# Redesigning an antibody Fv against a biotin carboxyl carrier protein

The target is the biotin carboxyl carrier protein subunit of acetyl-CoA carboxylase from Comamonadaceae.

Target sequence: MKKIHSEISGSVWKVLVQPGQRVLAGEGLLIVESMKMEIPVDAPADGTVREVFVNEGEAVADGQWLVTLD

Starting antibody Fv, VH and VL, each chain numbered sequentially from its first residue: VH: EVQLQQSGAELVRAGSSVKMSCKASGYTFTDYYMNWVKQRPGQGLEWIGYISPDDGYIKYNEKFKGKTTLTVDKSSSTAYMQLRSLTSEDSAVYFCARGDILDGASLFDYWGQGTTLTVSS VL: DIQMTQTTSSLSASLGDRVTISCRASQDIDGNLNWYQQKPDGTVKLLIYYASNLYSGVPSRFSGSGSGTDYSLTISNLEQEDIATYFCQQYLITPFTFGGGTKLEIK

Structure prediction before any mutation:
């Protein structure tokens, strides 16, 4: 189990994955809009998405737990 | 009641290391980040970094990355900061501060009393 | 790094006054800003988070406003216990950075 933390404050622009989905290292999990830029949050390793804790449009902060991978 | 109790003042020689502590009580230690902040007279406040006690997630201010090591002991609800290769520039008051995320905001809601470090030549 | 500037380093006011403390960011921080109070004994407390939200237990005479690069803390009906230094802090991107502080004194 690996927790994926936001590295920046902003808002969730897109959620690219859902629970149960397999992902490869480097694959996009979601996009945060910050500073008028779309900043991807990528999987750090291969895994299966266990849970996504945020919705599109939601404010997020640096360090916030976004996704759990198995 | 949330409390952060920091270790006492330190007087240490240049070139040595020091490890200071921040003992948390009144809340679930693993639910919140611990931040460290440096305050020099006339220099304002500088954020050093944070650590999540839950999974060990750490972020450092790059300025402090080679200087500091942040750790936690979950069993004692205590956060630690080690400073190495001390110089007079490290003389300051150091705060621990509980980090929370509230409504998408990252904030420091409770602060320790501060630990004064004096580095002598 | 995002620089936070509090151009007024020291401020004197009378009891009962309304005072405004300014903070400017070197770039748009989209409201990702907090305000802290440091009492003369060194004690630090959170006042305002996300530019304008009053933190629990903070007196309602404190308020925050602003957007983009320009932010303000207002203290209405100034009281003796408000003698302190006030810091803004951005959390948009690490390193988190603080303004230089505004010291408030009662004359």
């Amino acid at each position: 189990m690996k927790k994926i933390h936001s590295e920046i404050s902003g808002s969730v622009w897109k959620v690219l994955v859902q629970p149960g989905q397999r992902v490869l290292a480097g694959e996009g999990l979601l996009i945060v809009e910050s500073m008028k830029m779309e900043i991807p949050v990528d999987a750090p390793a291969d895994g299966t998405v266990r849970e996504v804790f945020v919705n599109e449009g939601e404010a997020v902060a640096d360090g916030q737990w976004l996704v759990t991978l198995d | 009641e949330v409390q952060l109790q920091q270790s006492g003042a330190e007087l240490v020689r240049a070139g040595s290391s020091v490890k200071m502590s921040c003992k948390a009580s009144g809340y679930t230690f693993t639910d919140y980040y611990m931040n460290w902040v440096k305050q020099r007279p006339g220099q304002g406040l500088e954020w050093i970094g944070y650590i999540s006690p839950d999974d060990g997630y750490i972020k450092y201010n790059e300025k402090f990355k080679g200087k500091t090591t942040l750790t936690v002991d979950k069993s004692s609800s205590t956060a630690y900061m080690q400073l190495r290769s001390l110089t007079s520039e490290d003389s300051a008051v150091y705060f621990c501060a509980r980090g929370d995320i509230l409504d998408g905001a990252s904030l420091f809601d409770y602060w320790g009393q501060g630990t004064t470090l004096t580095v002598s030549s | 790094d995002i620089q936070m500037t509090q151009t007024t380093s020291s401020l004197s006011a009378s009891l009962g006054d309304r005072v405004t403390i300014s903070c400017r960011a070197s770039q748009d921080i989209d409201g990702n800003l907090n305000w802290y109070q440091q009492k003369p004994d060194g004690t630090v407390k959170l006042l305002i988070y996300y530019a304008s939200n009053l933190y629990s237990g903070v007196p309602s005479r404190f308020s925050g406003s602003g957007s983009g690069t320009d932010y303000s803390l207002t203290i209405s009906n100034l009281e003796q216990e408000d003698i302190a230094t006030y810091f803004c802090q951005q959390y948009l991107i690490t390193p988190f950075t603080f303004g230089g502080g505004t010291k408030l004194e009662i004359k």

All structures and binding outcomes below were computed from predicted complexes; none was measured.

## Light CDR3 and the heavy-chain loops around it

The first candidate carried asparagine in place of VL Tyr91, in CDR-L3, and was compared with the starting design, the first reference. Following this substitution, the target was predicted to be bound far worse than by the reference, which was kept. In the reference, Tyr91 packed against the target's Ser9, and its backbone hydrogen-bonded to the same residue. The variant's complex could not be modelled reliably, so there were no new contacts to compare. Asparagine is smaller and has no aromatic ring, so lost packing on Ser9 is a plausible cause.

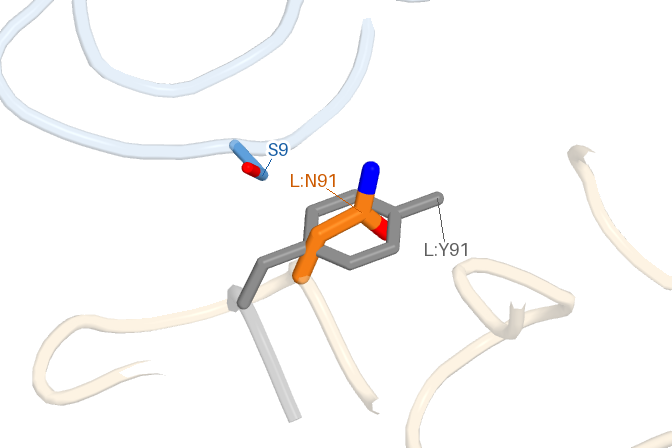
Asparagine in place of VL Tyr91 beside the target's Ser9, with the old side chain in gray, the new one in orange and the target in blue. Dashes in these pictures mark polar contacts in a single prediction; a bond that most other predictions lack is treated as absent in the text.

The next candidate combined three substitutions: aspartate in place of VH Tyr33 (CDR-H1), tyrosine in place of VH Asp55 (CDR-H2) and isoleucine in place of VL Tyr91. In simulations of the complex, this variant was predicted to bind far less favorably than the reference, still the starting design. There, Tyr33 hydrogen-bonded to the target's His5 and to the backbone of its Gly63, and also packed on Gly63. Asp55 packed on the target's Lys3 and hydrogen-bonded to His5, while Tyr91 held Ser9 as before. The variant again gave no trustworthy placement. Losing a negative charge near Lys3 may have hurt, but the three changes cannot be separated.

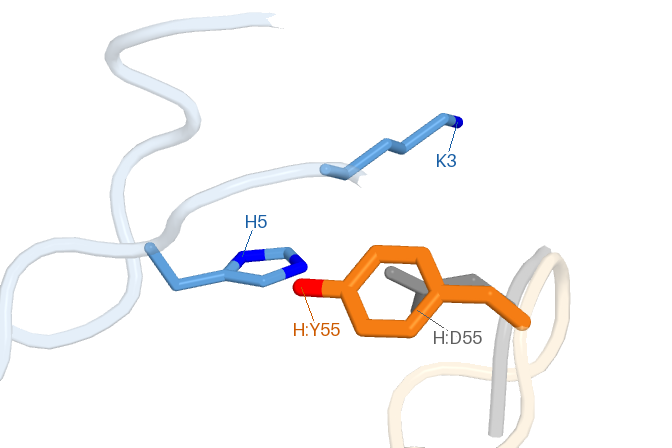
Tyrosine in place of VH Asp55, laid onto the earlier design's pose, with the target's Lys3 and His5.

The following candidate placed serine in place of VH Tyr33, leucine in place of VH Gly104 and arginine in place of VH Ser106, the last two in CDR-H3. It seems from the modelling that this variant is expected to bind the target far less strongly than the reference, which did not change. In the reference, Gly104 only grazed the target's Ala59, Val60, Ala61 and Gln64, and Ser106 only grazed Ala61 and Asp62. Tyr33 had the fuller contacts, with His5 and Gly63. No dependable pose emerged for the variant. Serine is too small to replace the tyrosine's packing, which may be part of the reason, though the CDR-H3 changes could equally be to blame.

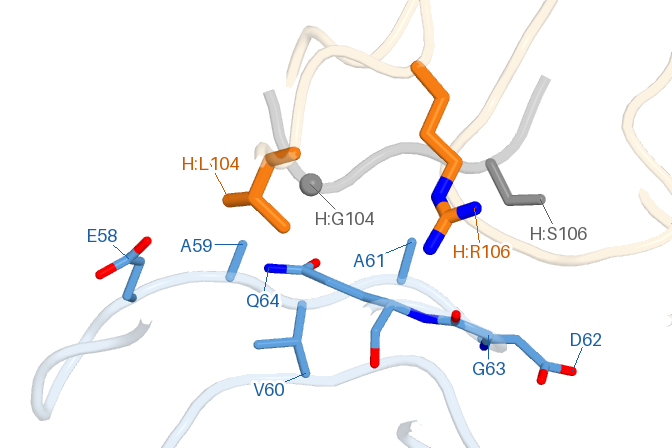
Leucine in place of VH Gly104 and arginine in place of VH Ser106, near target residues Glu58 to Gln64.

## Heavy CDR2 and the approach to Asp62

Two CDR-H2 substitutions came next: histidine in place of VH Tyr57 and tyrosine in place of VH Lys59. Once both were made, the predicted interaction with the target was severely undermined, and the reference stood. Tyr57 had packed on the target's His5. Lys59 had hydrogen-bonded to the backbone of the target's Glu7 and formed a salt bridge with its Asp62. The variant's position on the target could not be settled. Tyrosine cannot supply the positive charge that Lys59 offered Asp62, a likely handicap, but the pair was not tested separately.

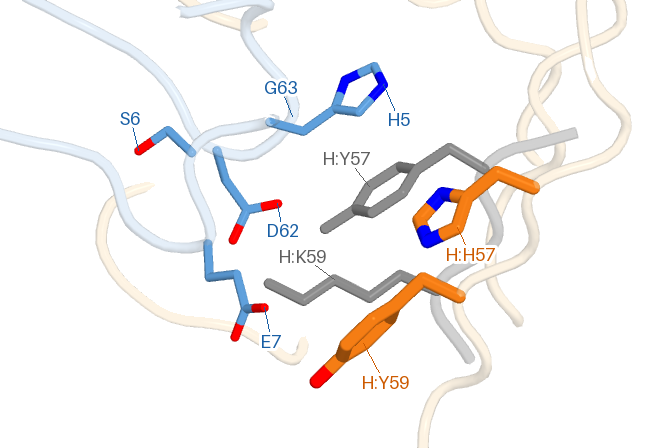
Histidine in place of VH Tyr57 and tyrosine in place of VH Lys59, laid onto the earlier design's pose, with the target's His5, Ser6, Glu7, Asp62 and Gly63.

A single CDR-L3 substitution followed, leucine in place of VL Phe96. Its predicted effect on binding was detrimental, and the reference remained. Phe96 had packed on the target's Asp62, whereas Leu96 made no steady contact with the target. Elsewhere, VL Tyr91 lost its packing on the target's Ser9. Leucine is smaller than phenylalanine and lacks its flat ring, which may be why the contact disappeared.

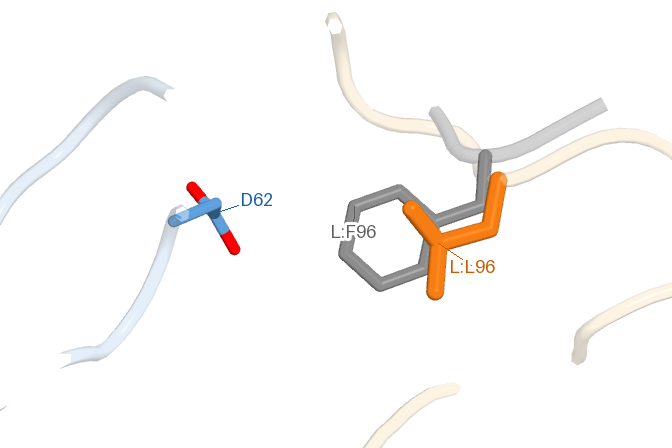
Leucine in place of VL Phe96 beside the target's Asp62.

The next candidate had arginine in place of VH Tyr50, in CDR-H2. Following this substitution, the target was predicted to be bound far better than by the reference, so Arg50 was carried forward in a new reference. Tyr50 had made a hydrogen bond to the target's Asp62. Arg50 made a salt bridge with Asp62 and a hydrogen bond to its backbone. VH Ser106 also gained a hydrogen bond to that backbone, and the backbone of VL Thr94 gained one to Asp62. In exchange, VH Lys59 lost its contacts with Glu7 and Asp62. The simplest inference is that a positive side chain suits the negative Asp62.

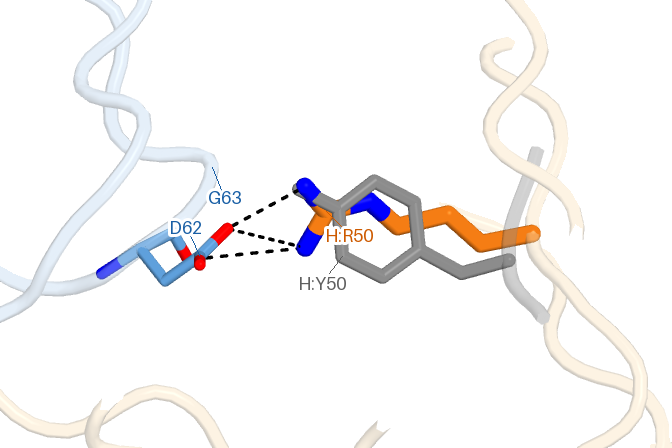
Arginine in place of VH Tyr50, with the target's Asp62 and Gly63.

## The CDR3 loops and further changes in heavy CDR2

Leucine then replaced two residues at once: VH Ile101, in CDR-H3, and VL Tyr91. In simulations of the complex, this variant was predicted to bind less favorably than the reference, which was retained. Ile101 had packed on the target's Ala61 and Gln64; Leu101 kept only Gln64. Leu91 kept the backbone hydrogen bond to the target's Ser9 but lost the tyrosine's packing on Ser9 and Ala61. VH Ser106 also lost its hydrogen bond to the backbone of Asp62. New contacts from VL Leu92 to the target's Ile8 and Ser9 did not compensate. Reduced packing fits the outcome, without showing which leucine mattered more.

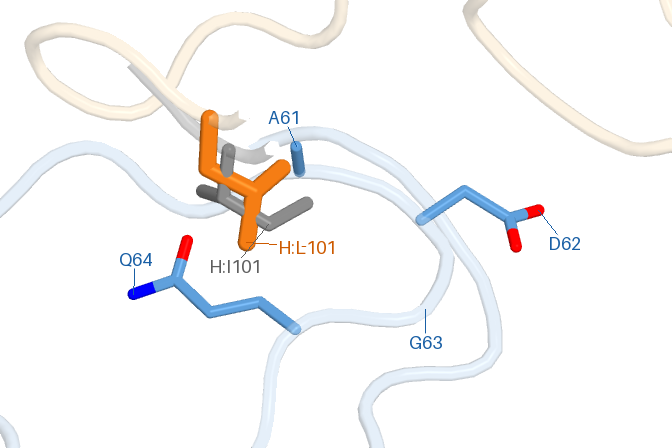
Leucine in place of VH Ile101, with the target's Ala61, Asp62, Gly63 and Gln64.

The next candidate paired serine in place of VH Asp55 with glutamate in place of VL Asp28, in CDR-L1. It seems from the modelling that this variant is expected to bind the target less strongly than the reference, which was unchanged. In this reference, Asp55 only brushed the target's Lys3 and His5, and Ser55 made no steady contact at all. Position 28 touched the target steadily neither before nor after. Removing a negative charge near Lys3 may have contributed, but the contacts explain little of the result.

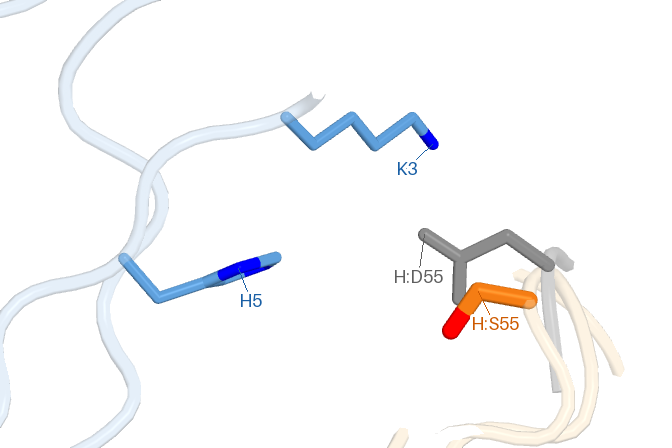
Serine in place of VH Asp55, near the target's Lys3 and His5.

Asparagine in place of VH Arg50 was then tried alone. Once it was made, the predicted interaction with the target was badly undermined, and Arg50 stayed in the reference. Asn50 reached no steady contact, so both the salt bridge with the target's Asp62 and the hydrogen bond to its backbone were gone. VH Ser106 lost its hydrogen bond there too. Neighboring residues found new partners: VH Asp55 with the target's His5, and VH Tyr57 and Lys59 with its Glu7. These did not rescue the candidate, plausibly because asparagine is short and uncharged.

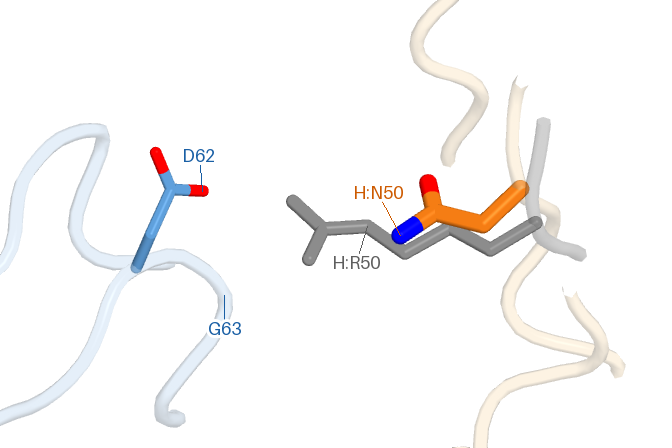
Asparagine in place of VH Arg50, with the target's Asp62 and Gly63.

## Heavy CDR3 and light CDR2 at the alanine-rich loop

Three substitutions came together next: phenylalanine in place of VH Ser106, leucine in place of VH Phe108 and phenylalanine in place of VL Tyr50, in CDR-L2. Their combined effect on predicted binding was favorable, and all three joined the reference. The contacts were mixed. Ser106 gave up its hydrogen bond to the backbone of the target's Asp62, and Phe106 only skimmed Ala61 and Asp62. Position 108 made no steady contact in either version. VL Tyr50 had merely grazed the target's Ala59, whereas Phe50 packed on it. A less polar ring may suit that alanine better, but the gain belongs to the set, not to any one member.

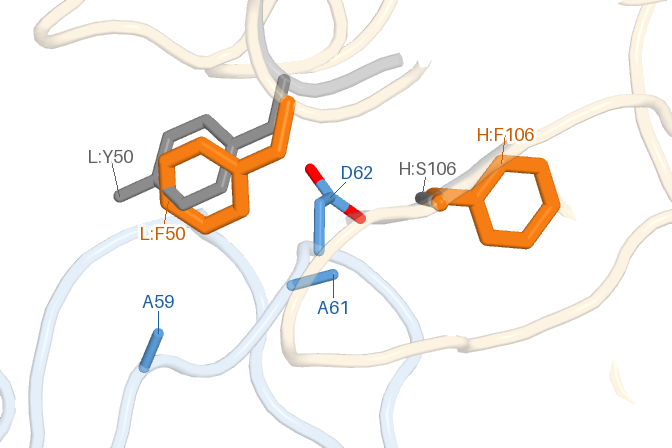
Phenylalanine in place of VH Ser106 and of VL Tyr50, with the target's Ala59, Ala61 and Asp62.

Alanine in place of VH Gly104 was tested by itself. Following this substitution, the target was predicted to be bound worse than by the reference, which kept its glycine. Gly104 had only brushed the target's Ala59, Val60, Ala61 and Gln64. Ala104 packed on Ala59 and Val60, and VH Ile101 gained packing on Ala61. On contacts alone this looks like an improvement, so they do not explain the result.

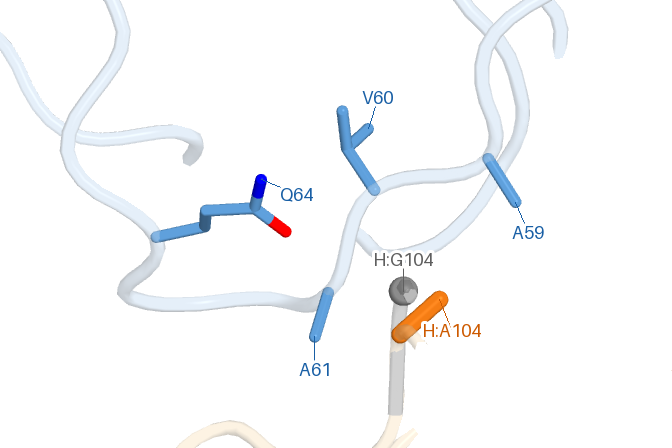
Alanine in place of VH Gly104, with the target's Ala59, Val60, Ala61 and Gln64.

The next candidate had asparagine in place of VH Tyr33, arginine in place of VL Phe50 and valine in place of VL Leu92. In simulations of the complex, it was predicted to bind less favorably than the reference, which was kept. Asn33 made no steady contact, losing the tyrosine's packing on the target's Gly63 and the hydrogen bond to its backbone. VL Arg50 only grazed Ala59, where Phe50 had packed. Val92 kept the backbone hydrogen bond with the target's Ser9 and the packing on Met35, but no longer packed on Ser9. Asparagine's small, non-aromatic side chain may account for the loss at Gly63; the overall result cannot be divided among the three.

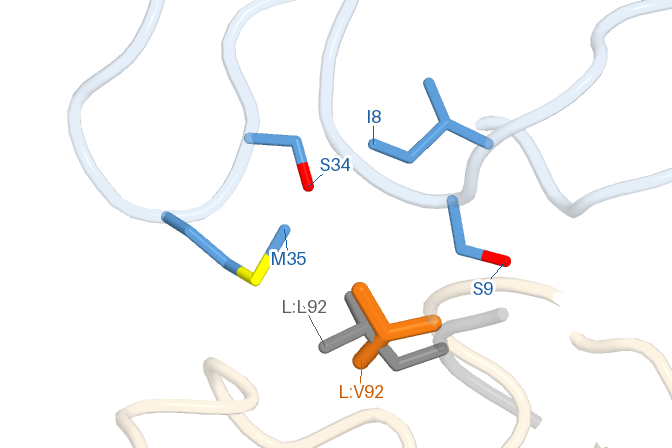
Valine in place of VL Leu92, with the target's Ile8, Ser9, Ser34 and Met35.

## Heavy CDR1 and CDR2 from Lys3 to Asp62

Tryptophan in place of VH Tyr33, lysine in place of VH Arg50 and serine in place of VH Asp54 formed the next candidate. It seems from the modelling that this variant is expected to bind the target far less strongly than the reference, which held. Trp33 packed on the target's His5, Gly63 and Trp65 and kept the hydrogen bond to the backbone of Gly63. Lys50 kept the salt bridge with Asp62 but not the hydrogen bond to its backbone. Ser54 only grazed the target's Lys3, where Asp54 had formed a salt bridge. The uncharged serine may explain that last loss, but the damage was not traced to one change.

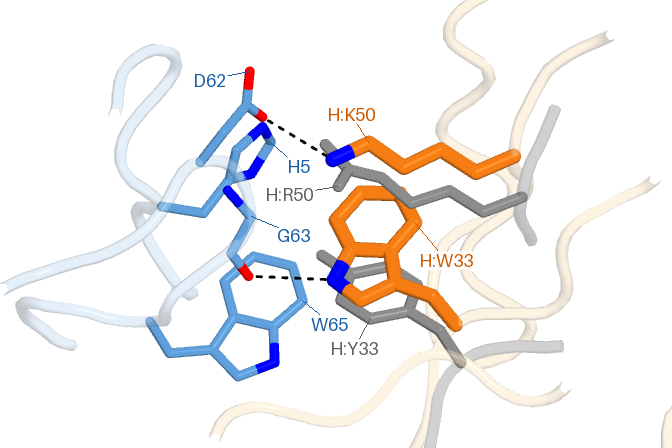
Tryptophan in place of VH Tyr33 and lysine in place of VH Arg50, with the target's His5, Asp62, Gly63 and Trp65.

Then came tyrosine in place of VH Arg50, glycine in place of VH Asp103 and lysine in place of VL Ile93. Once these were made, the predicted interaction with the target was drastically undermined, and the reference persisted. Arg50 had held the target's Asp62, Asp103 had only skimmed Ala59, and VL Ile93 had packed on Ile8. The model offered no credible arrangement for the variant. Losing the positive charge opposite Asp62 is one likely factor among the three changes.

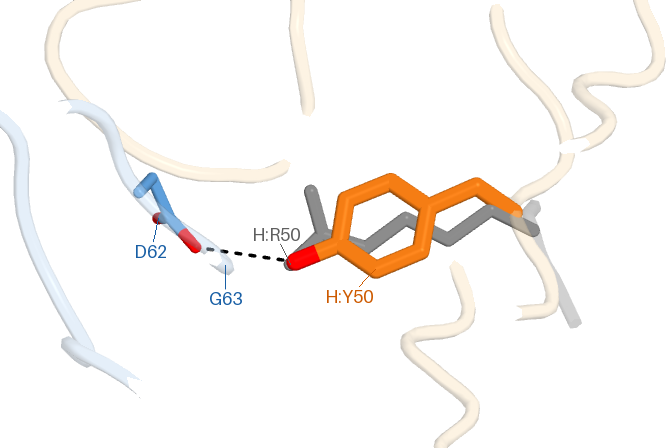
Tyrosine in place of VH Arg50, with the target's Asp62 and Gly63.

Arginine in place of VH Tyr57 was tried alone. Its predicted effect on binding was favorable, and Arg57 entered the reference. Tyr57 had packed on the target's His5; Arg57 kept that packing and added a hydrogen bond. VH Lys59 regained a salt bridge with Asp62, and VH Ile101 packed on Ala61. VL Ile93 lost its packing on Ile8, and VL Thr94 its backbone hydrogen bond to Asp62. Arginine's long, polar side chain can both pack and hydrogen-bond, which probably helped at His5.

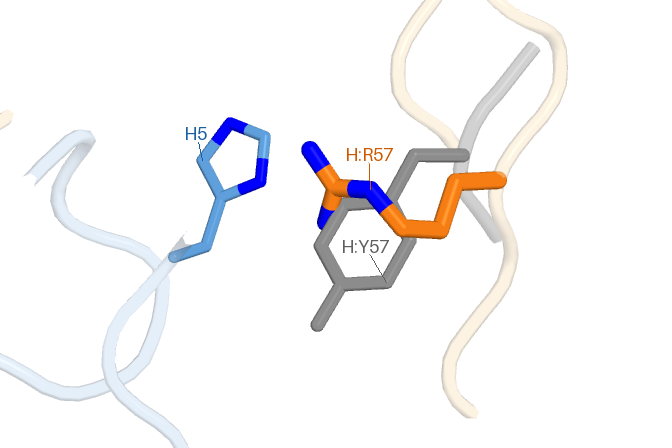
Arginine in place of VH Tyr57 beside the target's His5.

## Light CDR3 at Ser9 and Met35

The next candidate paired isoleucine in place of VL Leu92 with valine in place of VL Thr94. Following these substitutions, the target was predicted to be bound better than by the reference, and both were carried forward. Ile92 kept its packing on the target's Ser9 and Met35 but lost the backbone hydrogen bond with Ser9. Val94 brushed Asp62 much as Thr94 had. Away from the edits, VH Lys59 gained a salt bridge with the target's Glu7. That extra pairing of opposite charges may have helped, though the contacts do not say which substitution was responsible.

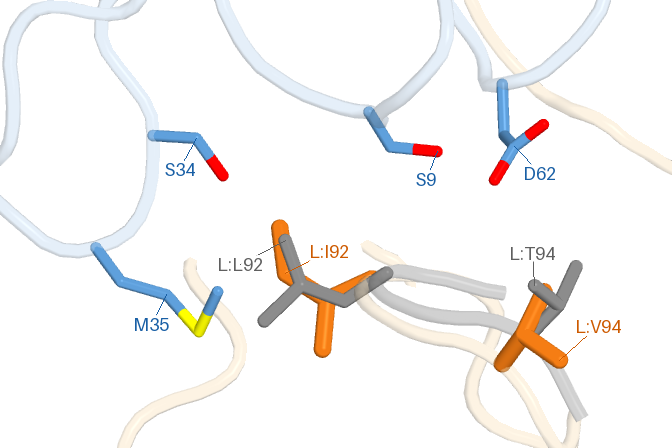
Isoleucine in place of VL Leu92 and valine in place of VL Thr94, with the target's Ser9, Ser34, Met35 and Asp62.

Another candidate had phenylalanine in place of VH Arg50, lysine in place of VH Arg57 and arginine in place of VL Ile93. In simulations of the complex, it was predicted to bind far less favorably than the reference, which stayed as it was. Arg50 had paired with the target's Asp62, Arg57 had packed on and hydrogen-bonded to His5, and VL Ile93 had packed on Met35. No reliable pose was found for the variant. Phenylalanine cannot form a salt bridge with Asp62, a probable weakness, though the other two changes may have added to it.

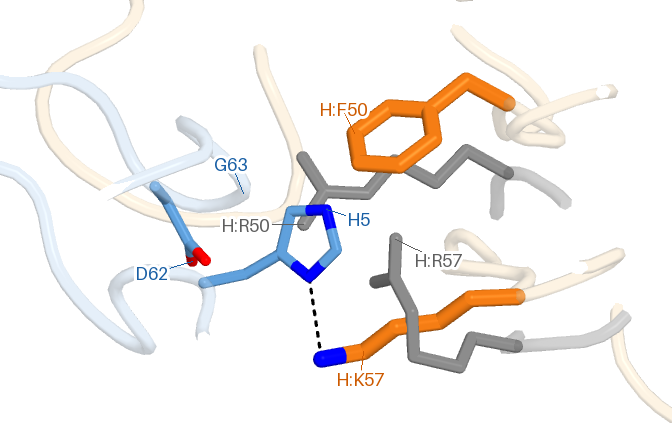
Phenylalanine in place of VH Arg50 and lysine in place of VH Arg57, with the target's His5, Asp62 and Gly63.

The last reference was therefore the overall best, predicted to bind far better than the starting design. It carried Arg50, Arg57, Phe106 and Leu108 in VH, and Phe50, Ile92 and Val94 in VL.

Final design, VH and VL: VH: EVQLQQSGAELVRAGSSVKMSCKASGYTFTDYYMNWVKQRPGQGLEWIGRISPDDGRIKYNEKFKGKTTLTVDKSSSTAYMQLRSLTSEDSAVYFCARGDILDGAFLLDYWGQGTTLTVSS VL: DIQMTQTTSSLSASLGDRVTISCRASQDIDGNLNWYQQKPDGTVKLLIYFASNLYSGVPSRFSGSGSGTDYSLTISNLEQEDIATYFCQQYIIVPFTFGGGTKLEIK

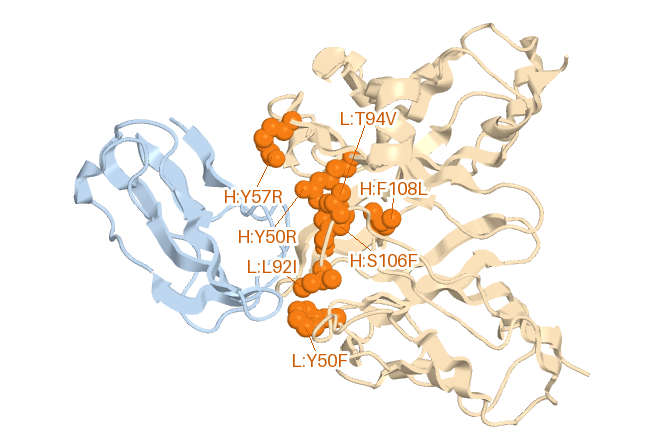
The whole final complex, with the target in pale blue, the binder in pale orange and the side chains that differ from the start as orange spheres.

## What this target wants from a binder

The predictions favor a positive side chain facing the target's Asp62. Arginine at VH 50 has the clearest support: it brought a large predicted gain over tyrosine, and asparagine alone reversed it. Lysine, tyrosine and phenylalanine there appeared only in losing combinations. VH Lys59 also pairs with Asp62 and Glu7 and is best kept. At VH 57, arginine was favored over tyrosine against His5; histidine and lysine failed only in company.

Near the target's Lys3, acidic residues at VH 54 and 55 look worth keeping, though neither was tested alone. VH Tyr33 serves Gly63, and every replacement tried, whether small, acidic or larger, sat in a losing combination.

On the light chain, the predictions favor aromatic residues at 91, against Ser9, and at 96, against Asp62. Isoleucine at 92 and phenylalanine at 50 came in with winning groups, so their own shares are unknown. Ile93 packs on nonpolar target residues, and charged replacements there appeared only in failures. In CDR-H3, glycine at 104 is favored over alanine for reasons the contacts do not show, and Ile101 is a sensible residue to retain.

Above all, the predictions favor keeping the charge opposite Asp62, and they caution against taking added contacts alone as a sign of better binding.